Target, a cupin from Hyphomicrobiales (possibly one domain of the protein): MIDFLTFAHLADIDLGELSPKPTSFEGDQREAARDLWASEDGRVEIGVWECTPGRFTASRDNNSEICHIVSGRVSLHGADGRVQEVGPGELLVLPLGWKGEWTIHEHTRKLYVLHHKG

Starting binder, a nanobody: QVQLQESGGGSVQPGGSLTLSCAASGYTISRHNFGWFRQAPGKENEGVAAIRSFNGRTTYADSVKGRFTISRDNAKDTVYLRMNSLKPEDTAIYYCASSLSLSLDGPDDAYWGQGTQVTVSS

The two are predicted to dock like this:
């Protein structure tokens, strides 16, 4: 049967043990994530992610990402020096090919939607 | 610190079999996606096989479908690549990668192993 799915309590579902963020360069950041759903062809993924305060580099070499900040507060640093703060209730899109940095100002949770190329 | 260590490479004749292992330390693999990638001399890195933490779903490059099998053992924090019916074109350095976001096109923001050599020649 084809039907809808729902996922409750995104702000406090268990994401498992935090592990070191590989691209962290400030704050010895740790992260966790939990995939909630993936499309049948594997091209779309939805999940929840969390990260401790600090700064890390990121790139979207292989997918684009839509993020909704569930709790916390972050800033995105673009390649041309643009900086934009994003907080709860706000949406962020990282297109395929994007490179930059994140500042995590306080422990942050986000809902993510990934769209893989190819 | 988080570390991935590949093992199980070596030399075999065409038609032979090998099983590669990727042991993870410094974190628990149950929430991570894993993939095997390879780089042959003079060629670009290519994805071989991937396995999802979410649902255990596997994907394979067309060139290895039916011959290679990726699997995971969460109790041992180890991911495997079972390679059957090996061909000379499978000769490469094989790398394990781990990320929260990974596909055959490559991982983003990943941990990588050091690589293990597989050589298939008569």
């Amino acid at each position: 049967m084809i039907d809808f799915l729902t996922f409750a309590h995104l702000a406090d579902i268990d994401l498992g043990e935090l592990s070191p963020k590989p691209t962290s360069f400030e704050g010895d950041q740790r992260e966790a994530a939990r995939d909630l759903w993936a499309s049948e062809d594997g091209r779309v993924e939805i999940g929840v992610w969390e990260c401790t305060p600090g700064r890390f580099t990121a790139s979207r070499d292989n997918n684009s990402e839509i993020c909704h900040i569930v709790s916390g507060r972050v800033s995105l640093h673009g390649a041309d020096g643009r900086v934009q703060e994003v907080g709860p209730g706000e949406l962020l899109v990282l297109p395929l090919g994007w490179k930059g940095e994140w500042t995590i100002h306080e422990h942050t949770r986000k809902l993510y939607v990934l769209h893989h190329k190819g | 610190q988080v570390q991935l260590q590949e093992s199980g490479g070596g030399s075999v004749q065409p038609g032979g079999s090998l099983t590669l292992s990727c042991a993870a330390s410094g974190y628990t693999i149950s929430r991570h996606n894993f993939g095997w990638f390879r780089q042959a001399p003079g060629k670009e890195n290519e994805g071989v096989a991937a396995i999802r933490s979410f649902n255990g779903r596997t994907t394979y490059a067309d060139s290895v479908k039916g011959r290679f099998t990726i699997s995971r053992d969460n109790a041992k924090d180890t991911v495997y690549l079972r390679m059957n019916s090996l061909k000379p074109e499978d000769t490469a350095i094989y790398y394990c990668a781990s990320s929260l976001s990974l596909s055959l096109d490559g991982p983003d923001d990943a941990y990588w192993g050091q690589g293990t050599q597989v050589t298939v020649s008569s």

The site spans target strands, including E31 to A38, E45, W49 and T57 to R60, and loops around P20, E40, N62 and K117. The binder meets it mainly through its three variable loops, CDR1 to CDR3, and is numbered sequentially rather than by an antibody scheme. All structures and binding effects here are computed, not measured.

Tell me whether G26M in CDR1 and G106K in CDR3 affect how the binder binds the target.

Prediction: They seem to: binding weakens. Binder G26 grazed target P20, and the G106 backbone hydrogen-bonded to target N62. The mutant has no reliable pose. Glycine allows backbone shapes that other residues resist, so either replacement might distort its loop.

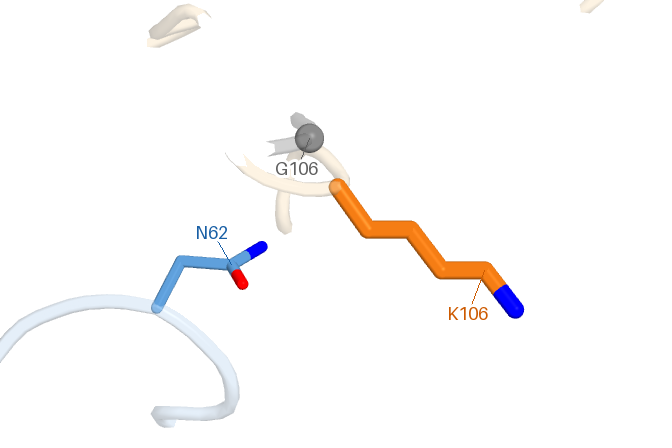
G106K near target N62, with the old side chain gray, the new one orange and target residues blue. Dashes in these pictures mark polar contacts in a single prediction; only those that persist from model to model count as bonds in the text.

Do R52Q and F54V, both in CDR2, leave the target bound more firmly than the running best does?

Prediction: No, about as firmly, though the pose is uncertain. Binder R52 formed a salt bridge with target E45, and F54 lay against target D35 to A38. Glutamine lacks the charge and valine is smaller, but their contacts cannot be read with confidence. The starting design stays.

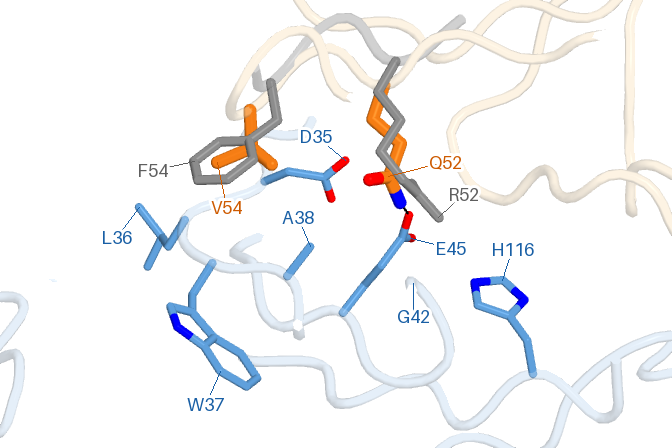
R52Q and F54V with target D35 to A38, G42, E45 and H116.

Does pairing F54S with D108N in CDR3 reduce binding?

Prediction: No, binding holds. Binder S54 trades the ring's packing for a hydrogen bond to target D35. N108 sheds a negative charge near target D61 and keeps a bond to N63, but loses those to D61 and N62. Gains and losses may cancel, and neither replacement is kept.

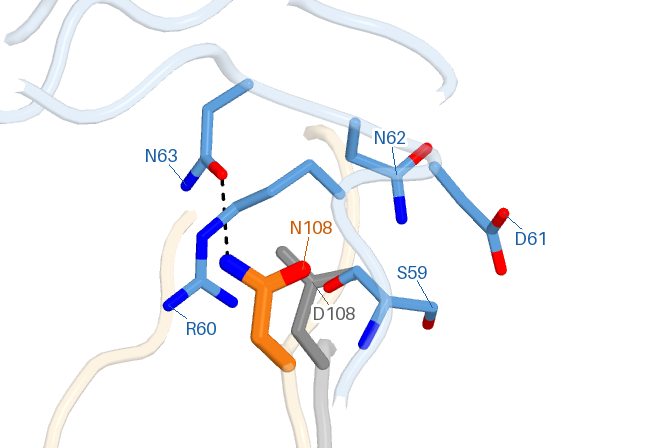
D108N beside target S59 to N63.

Tell me whether G106T and Y111Q, both in CDR3, affect binding.

Prediction: They seem to: binding weakens. Binder Y111 rested on target P22 and hydrogen-bonded to the P20 backbone, while G106 bonded to target N62. The mutant cannot be placed confidently. Losing a ring against proline, stiffening the loop with threonine, or both could be responsible.

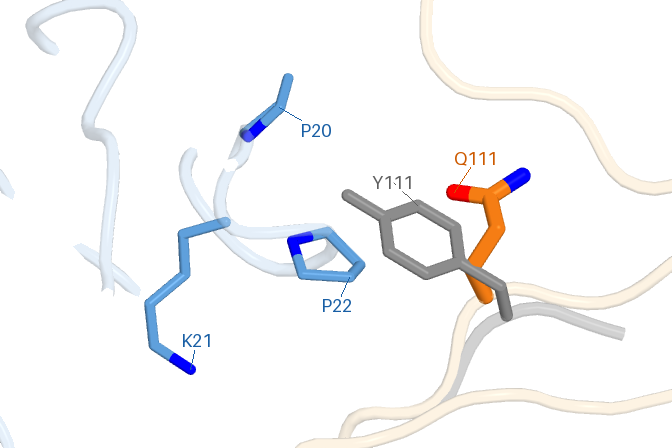
Y111Q beside target P20, K21 and P22.

I'm curious whether D108Q alone leaves the target bound more firmly than the running best does.

Prediction: No, just as firmly. Binder Q108 hydrogen-bonds to target R60 and N63, giving up aspartate's bonds to D61 and N62. A negative charge appears unnecessary here if the side chain can still make polar contacts. The running best is unchanged.

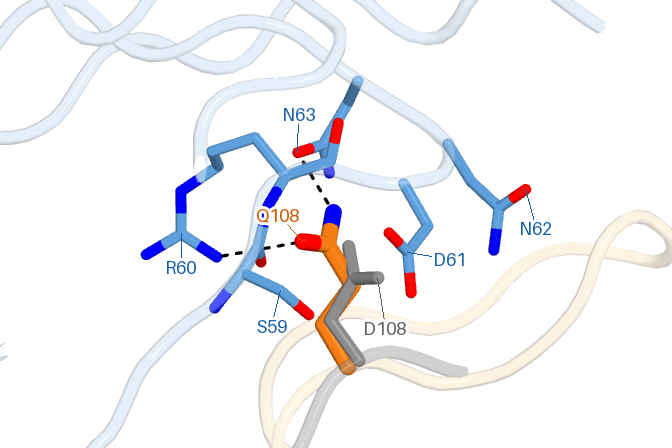
D108Q beside target S59 to N63.

Does L100F in CDR3 reduce binding?

Prediction: No, it increases it. Binder L100 lay against target E31 and A33, and phenylalanine also reaches A32. Alanines leave a strand's surface open, so a broad ring plausibly covers it better. Binder D109 also gains a bond to the target S59 backbone. L100F joins the running best.

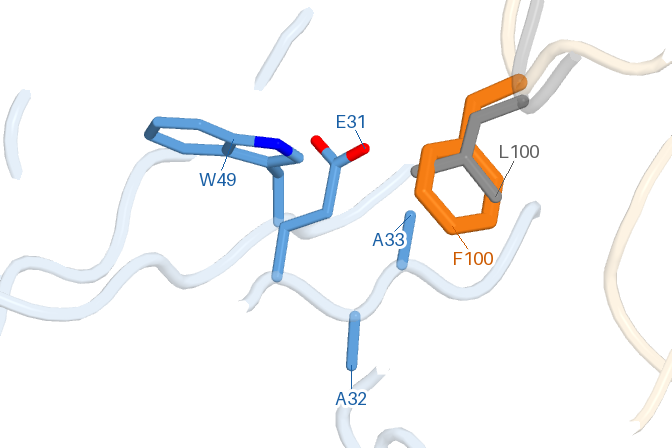
L100F with target E31, A32, A33 and W49.

Tell me whether D109Y in CDR3 affects binding.

Prediction: It seems to: binding weakens sharply. Binder D109 touched target A58, bonded to the S59 backbone and formed a salt bridge with R60. No dependable pose remains. Tyrosine removes the charge and adds bulk where a small acid apparently fits well.

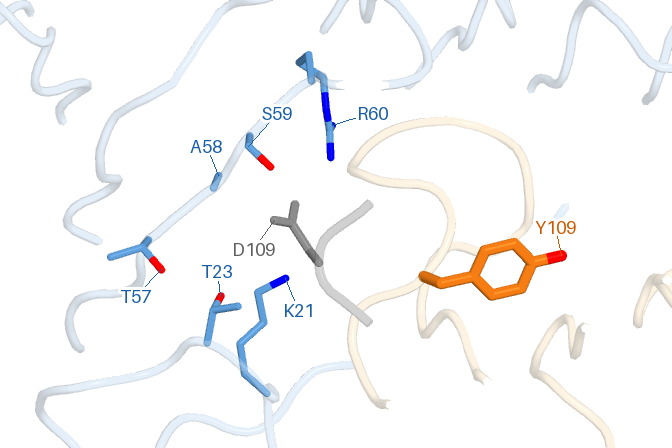
D109Y, laid onto the earlier design's pose, with target K21, T23 and T57 to R60.

Does R52T leave the target bound more firmly than the running best does?

Prediction: No, just as firmly. Binder T52 only brushes target E45, so the salt bridge goes, while binder R57 gains contact with target D41. The bridge seems dispensable, perhaps because exposed charges are already well satisfied by water. The running best keeps R52.

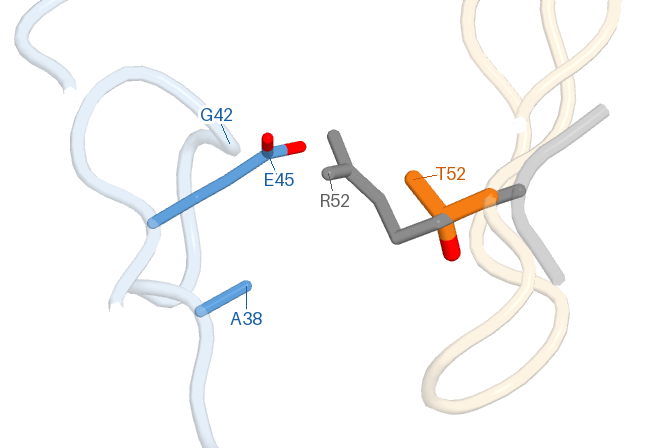
R52T with target A38, G42 and E45.

Do F54L and Y111I together reduce binding?

Prediction: No, they increase it. Binder L54 still covers target D35 to W37 but lets go of A38. I111 stays on target P22 without tyrosine's bond to P20. Both remain hydrophobic, and binder D108 draws closer to target D61 and N63, which may reflect better seating. Neither replacement can be credited alone, and both are carried forward.

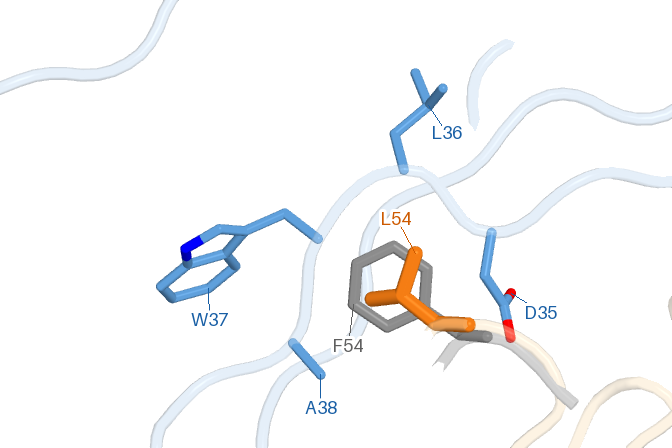
F54L beside target D35 to A38.

Tell me whether L102A in CDR3 affects binding.

Prediction: It seems to: binding weakens. Binder L102 made only glancing contact with target E45 and H116, and alanine retains just the touch on E45. Yet binder S101 and P107 lose their bonds to target N63 and N62, although G106 gains one to N62. Leucine may support the loop's shape.

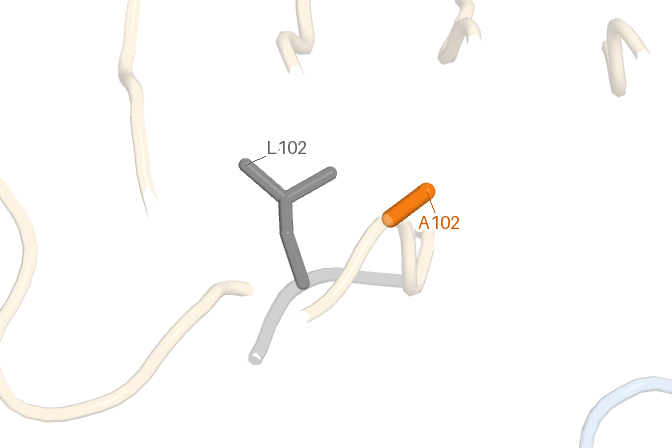
L102A, with the old binder laid onto the new pose and no target residue close enough to draw.

I'd appreciate your insight on whether R52G with D109N leaves the target bound more firmly than the running best does.

Prediction: No, less firmly. Binder G52 has no stable contact with the target. N109 keeps the bond to the target S59 backbone but loses the R60 salt bridge. Since R52T was tolerated, suspicion falls on the lost charge at 109, though glycine could also loosen CDR2.

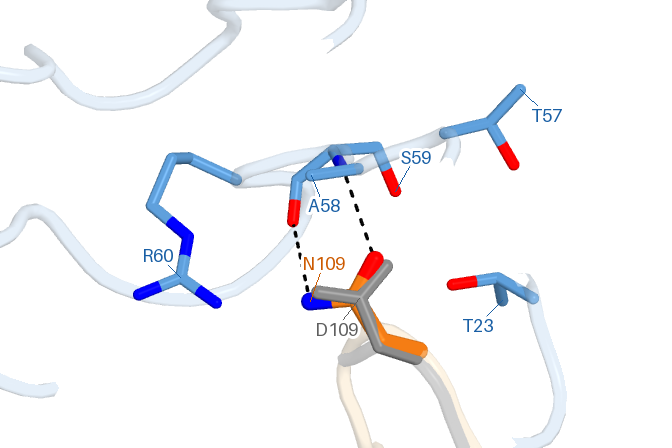
D109N with target T23 and T57 to R60.

Does P107L in CDR3 reduce binding?

Prediction: Yes, it reduces it. Binder L107 preserves proline's backbone bond to target N62, but binder S101 loses its bond to target N63. Proline restricts the backbone, so it may hold the loop in a shape that suits both asparagines.

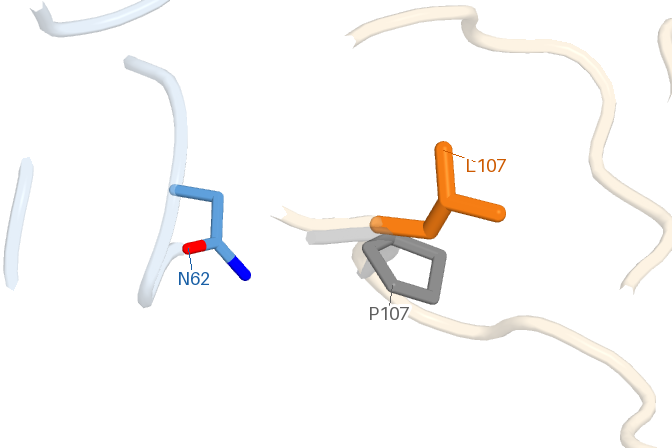
P107L beside target N62.

Tell me whether D105N and D108G, both in CDR3, affect binding.

Prediction: They seem to: binding weakens greatly. Binder D105 touched target K117 and bonded to the G118 backbone, while D108 sat in a hydrogen-bond network along target D61 to N63. The mutant's placement is unreliable. Unlike the amides tolerated at 108, glycine has no side chain to join that network, making it the likelier cause.

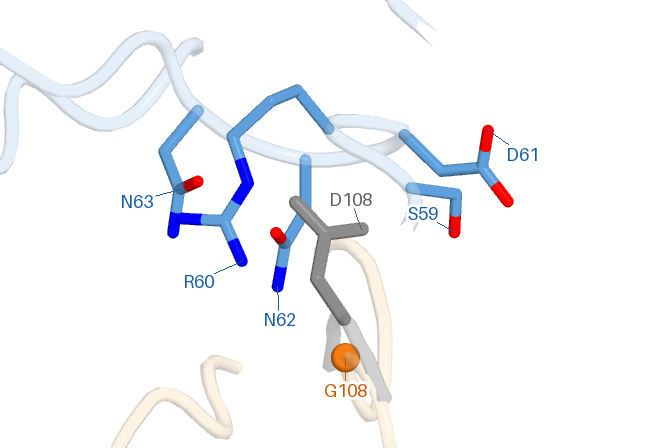
D108G beside target S59 to N63.

Do D105T and G106R leave the target bound more firmly than the running best does?

Prediction: No, far less firmly. Binder T105 leaves target K117 and G118 for N62. The R106 backbone bonds to target N62, but binder P107 loses its bond there, and S101 and D108 lose bonds to target N63. The loop seems to shift. Every mutant lacking G106 has fared worse, though each carries a second replacement.

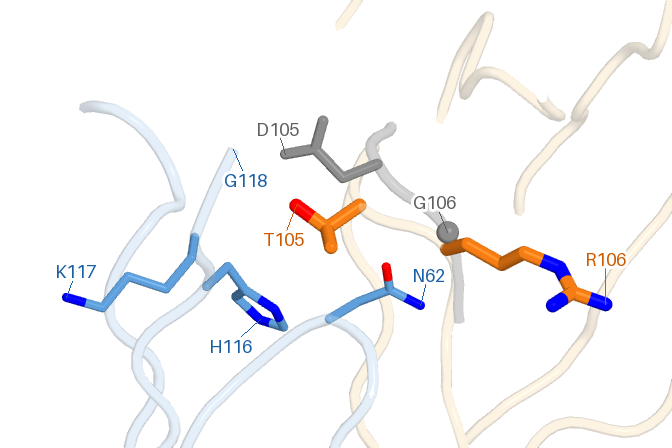
D105T and G106R with target N62, H116, K117 and G118.

Does combining R31N in CDR1 with D105N reduce binding?

Prediction: No, it increases it. Binder R31 sat near the similarly charged target R34. Asparagine removes that likely repulsion and hydrogen-bonds to the backbone of target L15 and A33. Binder N105 stays against target K117, bonding to its backbone instead of G118's. Both join the running best, their separate shares unknown. This also points to D108G as the trouble in the earlier D105N pairing.

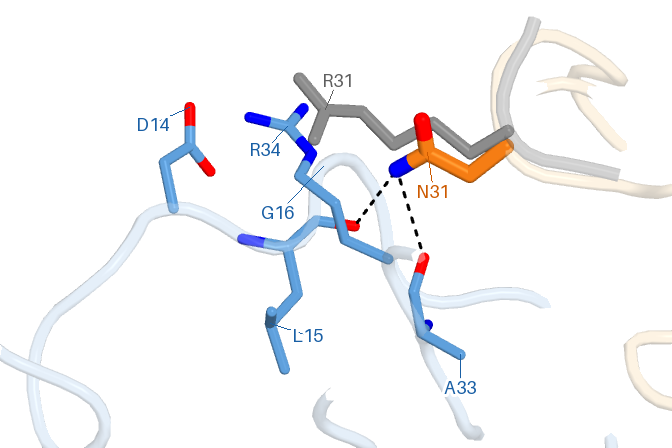
R31N with target D14, L15, G16, A33 and R34.

Tell me whether N33D in CDR1 affects binding.

Prediction: It seems to: binding weakens. Binder N33 hydrogen-bonded to target D35. Aspartate has nearly the same shape but cannot donate that bond, and it puts a negative charge near target D35 and E45. Repulsion is the likely explanation.

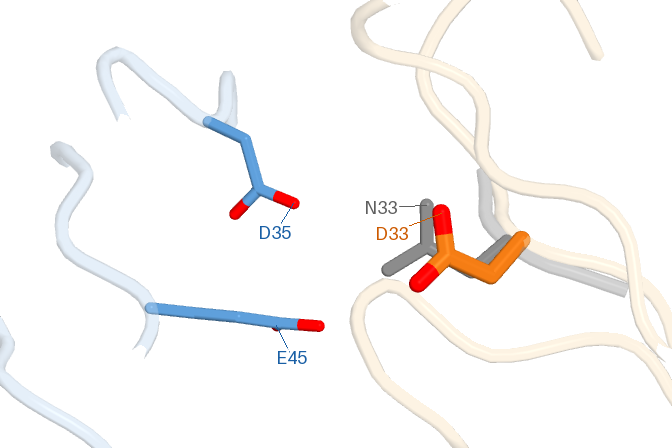
N33D with target D35 and E45.

I'm curious whether S103T in CDR3, with the reversal I111Y, leaves the target bound more firmly than the running best does.

Prediction: No, just as firmly. Binder T103 rests on target H116 as serine did. Y111 regains its bond to the target P20 backbone, while binder F100 loses the contact it had developed with target W49. These shifts may offset each other, and neither replacement is kept.

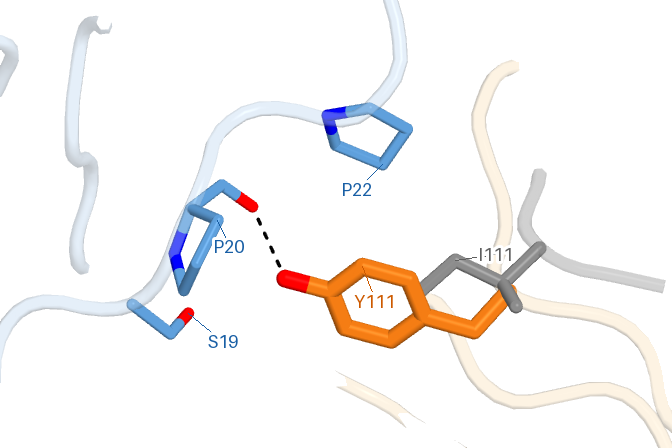
I111Y with target S19, P20 and P22.

Does R57K in CDR2, together with I111Y, reduce binding?

Prediction: Yes, it reduces it. Binder K57 keeps arginine's bond to the target E40 backbone but no longer lies against that residue. Y111 again bonds to target P20, and F100 again leaves target W49. Because I111Y was tolerated alongside S103T, the loss of arginine's broad, flat tip is the stronger suspect, though unproven.

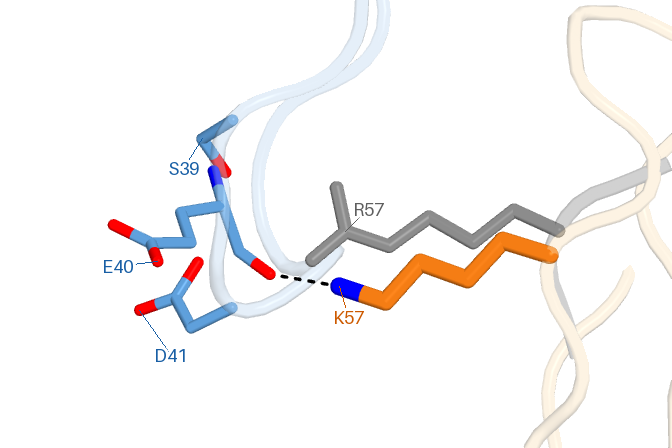
R57K with target S39, E40 and D41.

Tell me whether F100G and D109S affect binding.

Prediction: They seem to: binding weakens severely. The replacements remove both the ring covering target E31 to A33 and W49 and the acid paired with target R60. No trustworthy pose emerges. Both positions proved sensitive in single mutants, so either could account for the loss.

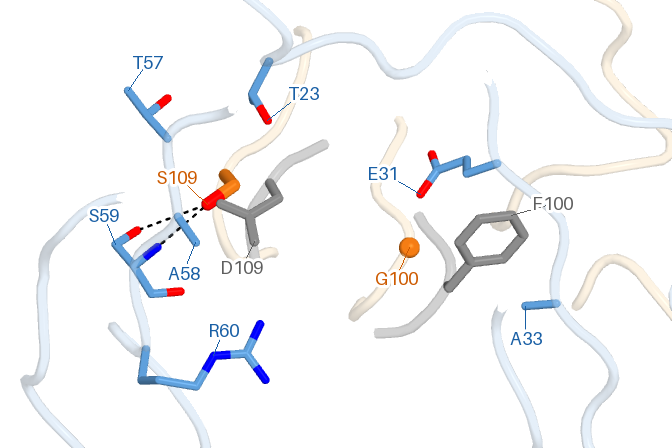
F100G and D109S with target T23, E31, A33 and T57 to R60.

The overall best design carries R31N, F54L, L100F, D105N and Y111I: QVQLQESGGGSVQPGGSLTLSCAASGYTISNHNFGWFRQAPGKENEGVAAIRSLNGRTTYADSVKGRFTISRDNAKDTVYLRMNSLKPEDTAIYYCASSFSLSLNGPDDAIWGQGTQVTVSS

It is predicted to bind far better than the starting design, with moderate confidence in its modelled interface.

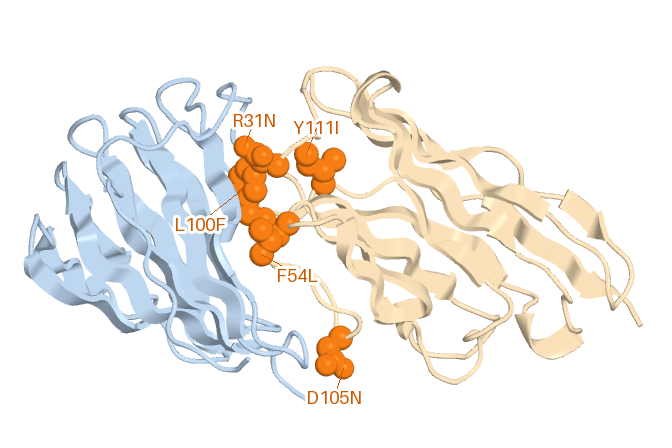
The final complex, with the target pale blue, the binder pale orange and side chains that differ from the start as orange spheres.

The predictions favor an interface carried largely by CDR3. They support an aromatic ring at binder position 100, over target E31 to A33 and W49, and aspartate at 109, facing target R60. Position 108 suits a hydrogen-bonding side chain, acid or amide, beside target D61 to N63. L102, P107 and probably G106 are worth keeping, apparently for loop shape.

Around this core, the predictions favor neutral hydrogen-bonding residues at binder positions 31 and 33, leucine at 54 against target D35 to W37, and arginine at 57 against target E40. Asparagine at 105 suits target K117, and isoleucine or tyrosine at 111 suits target P22. The support for 31, 54, 57, 105 and 111 comes only from paired replacements, while position 52 tolerates losing its charge. The predictions argue against an acid near target D35 and E45, bulk or loss of charge at 109, glycine at 100 or 108, and probably a positive charge near target R34.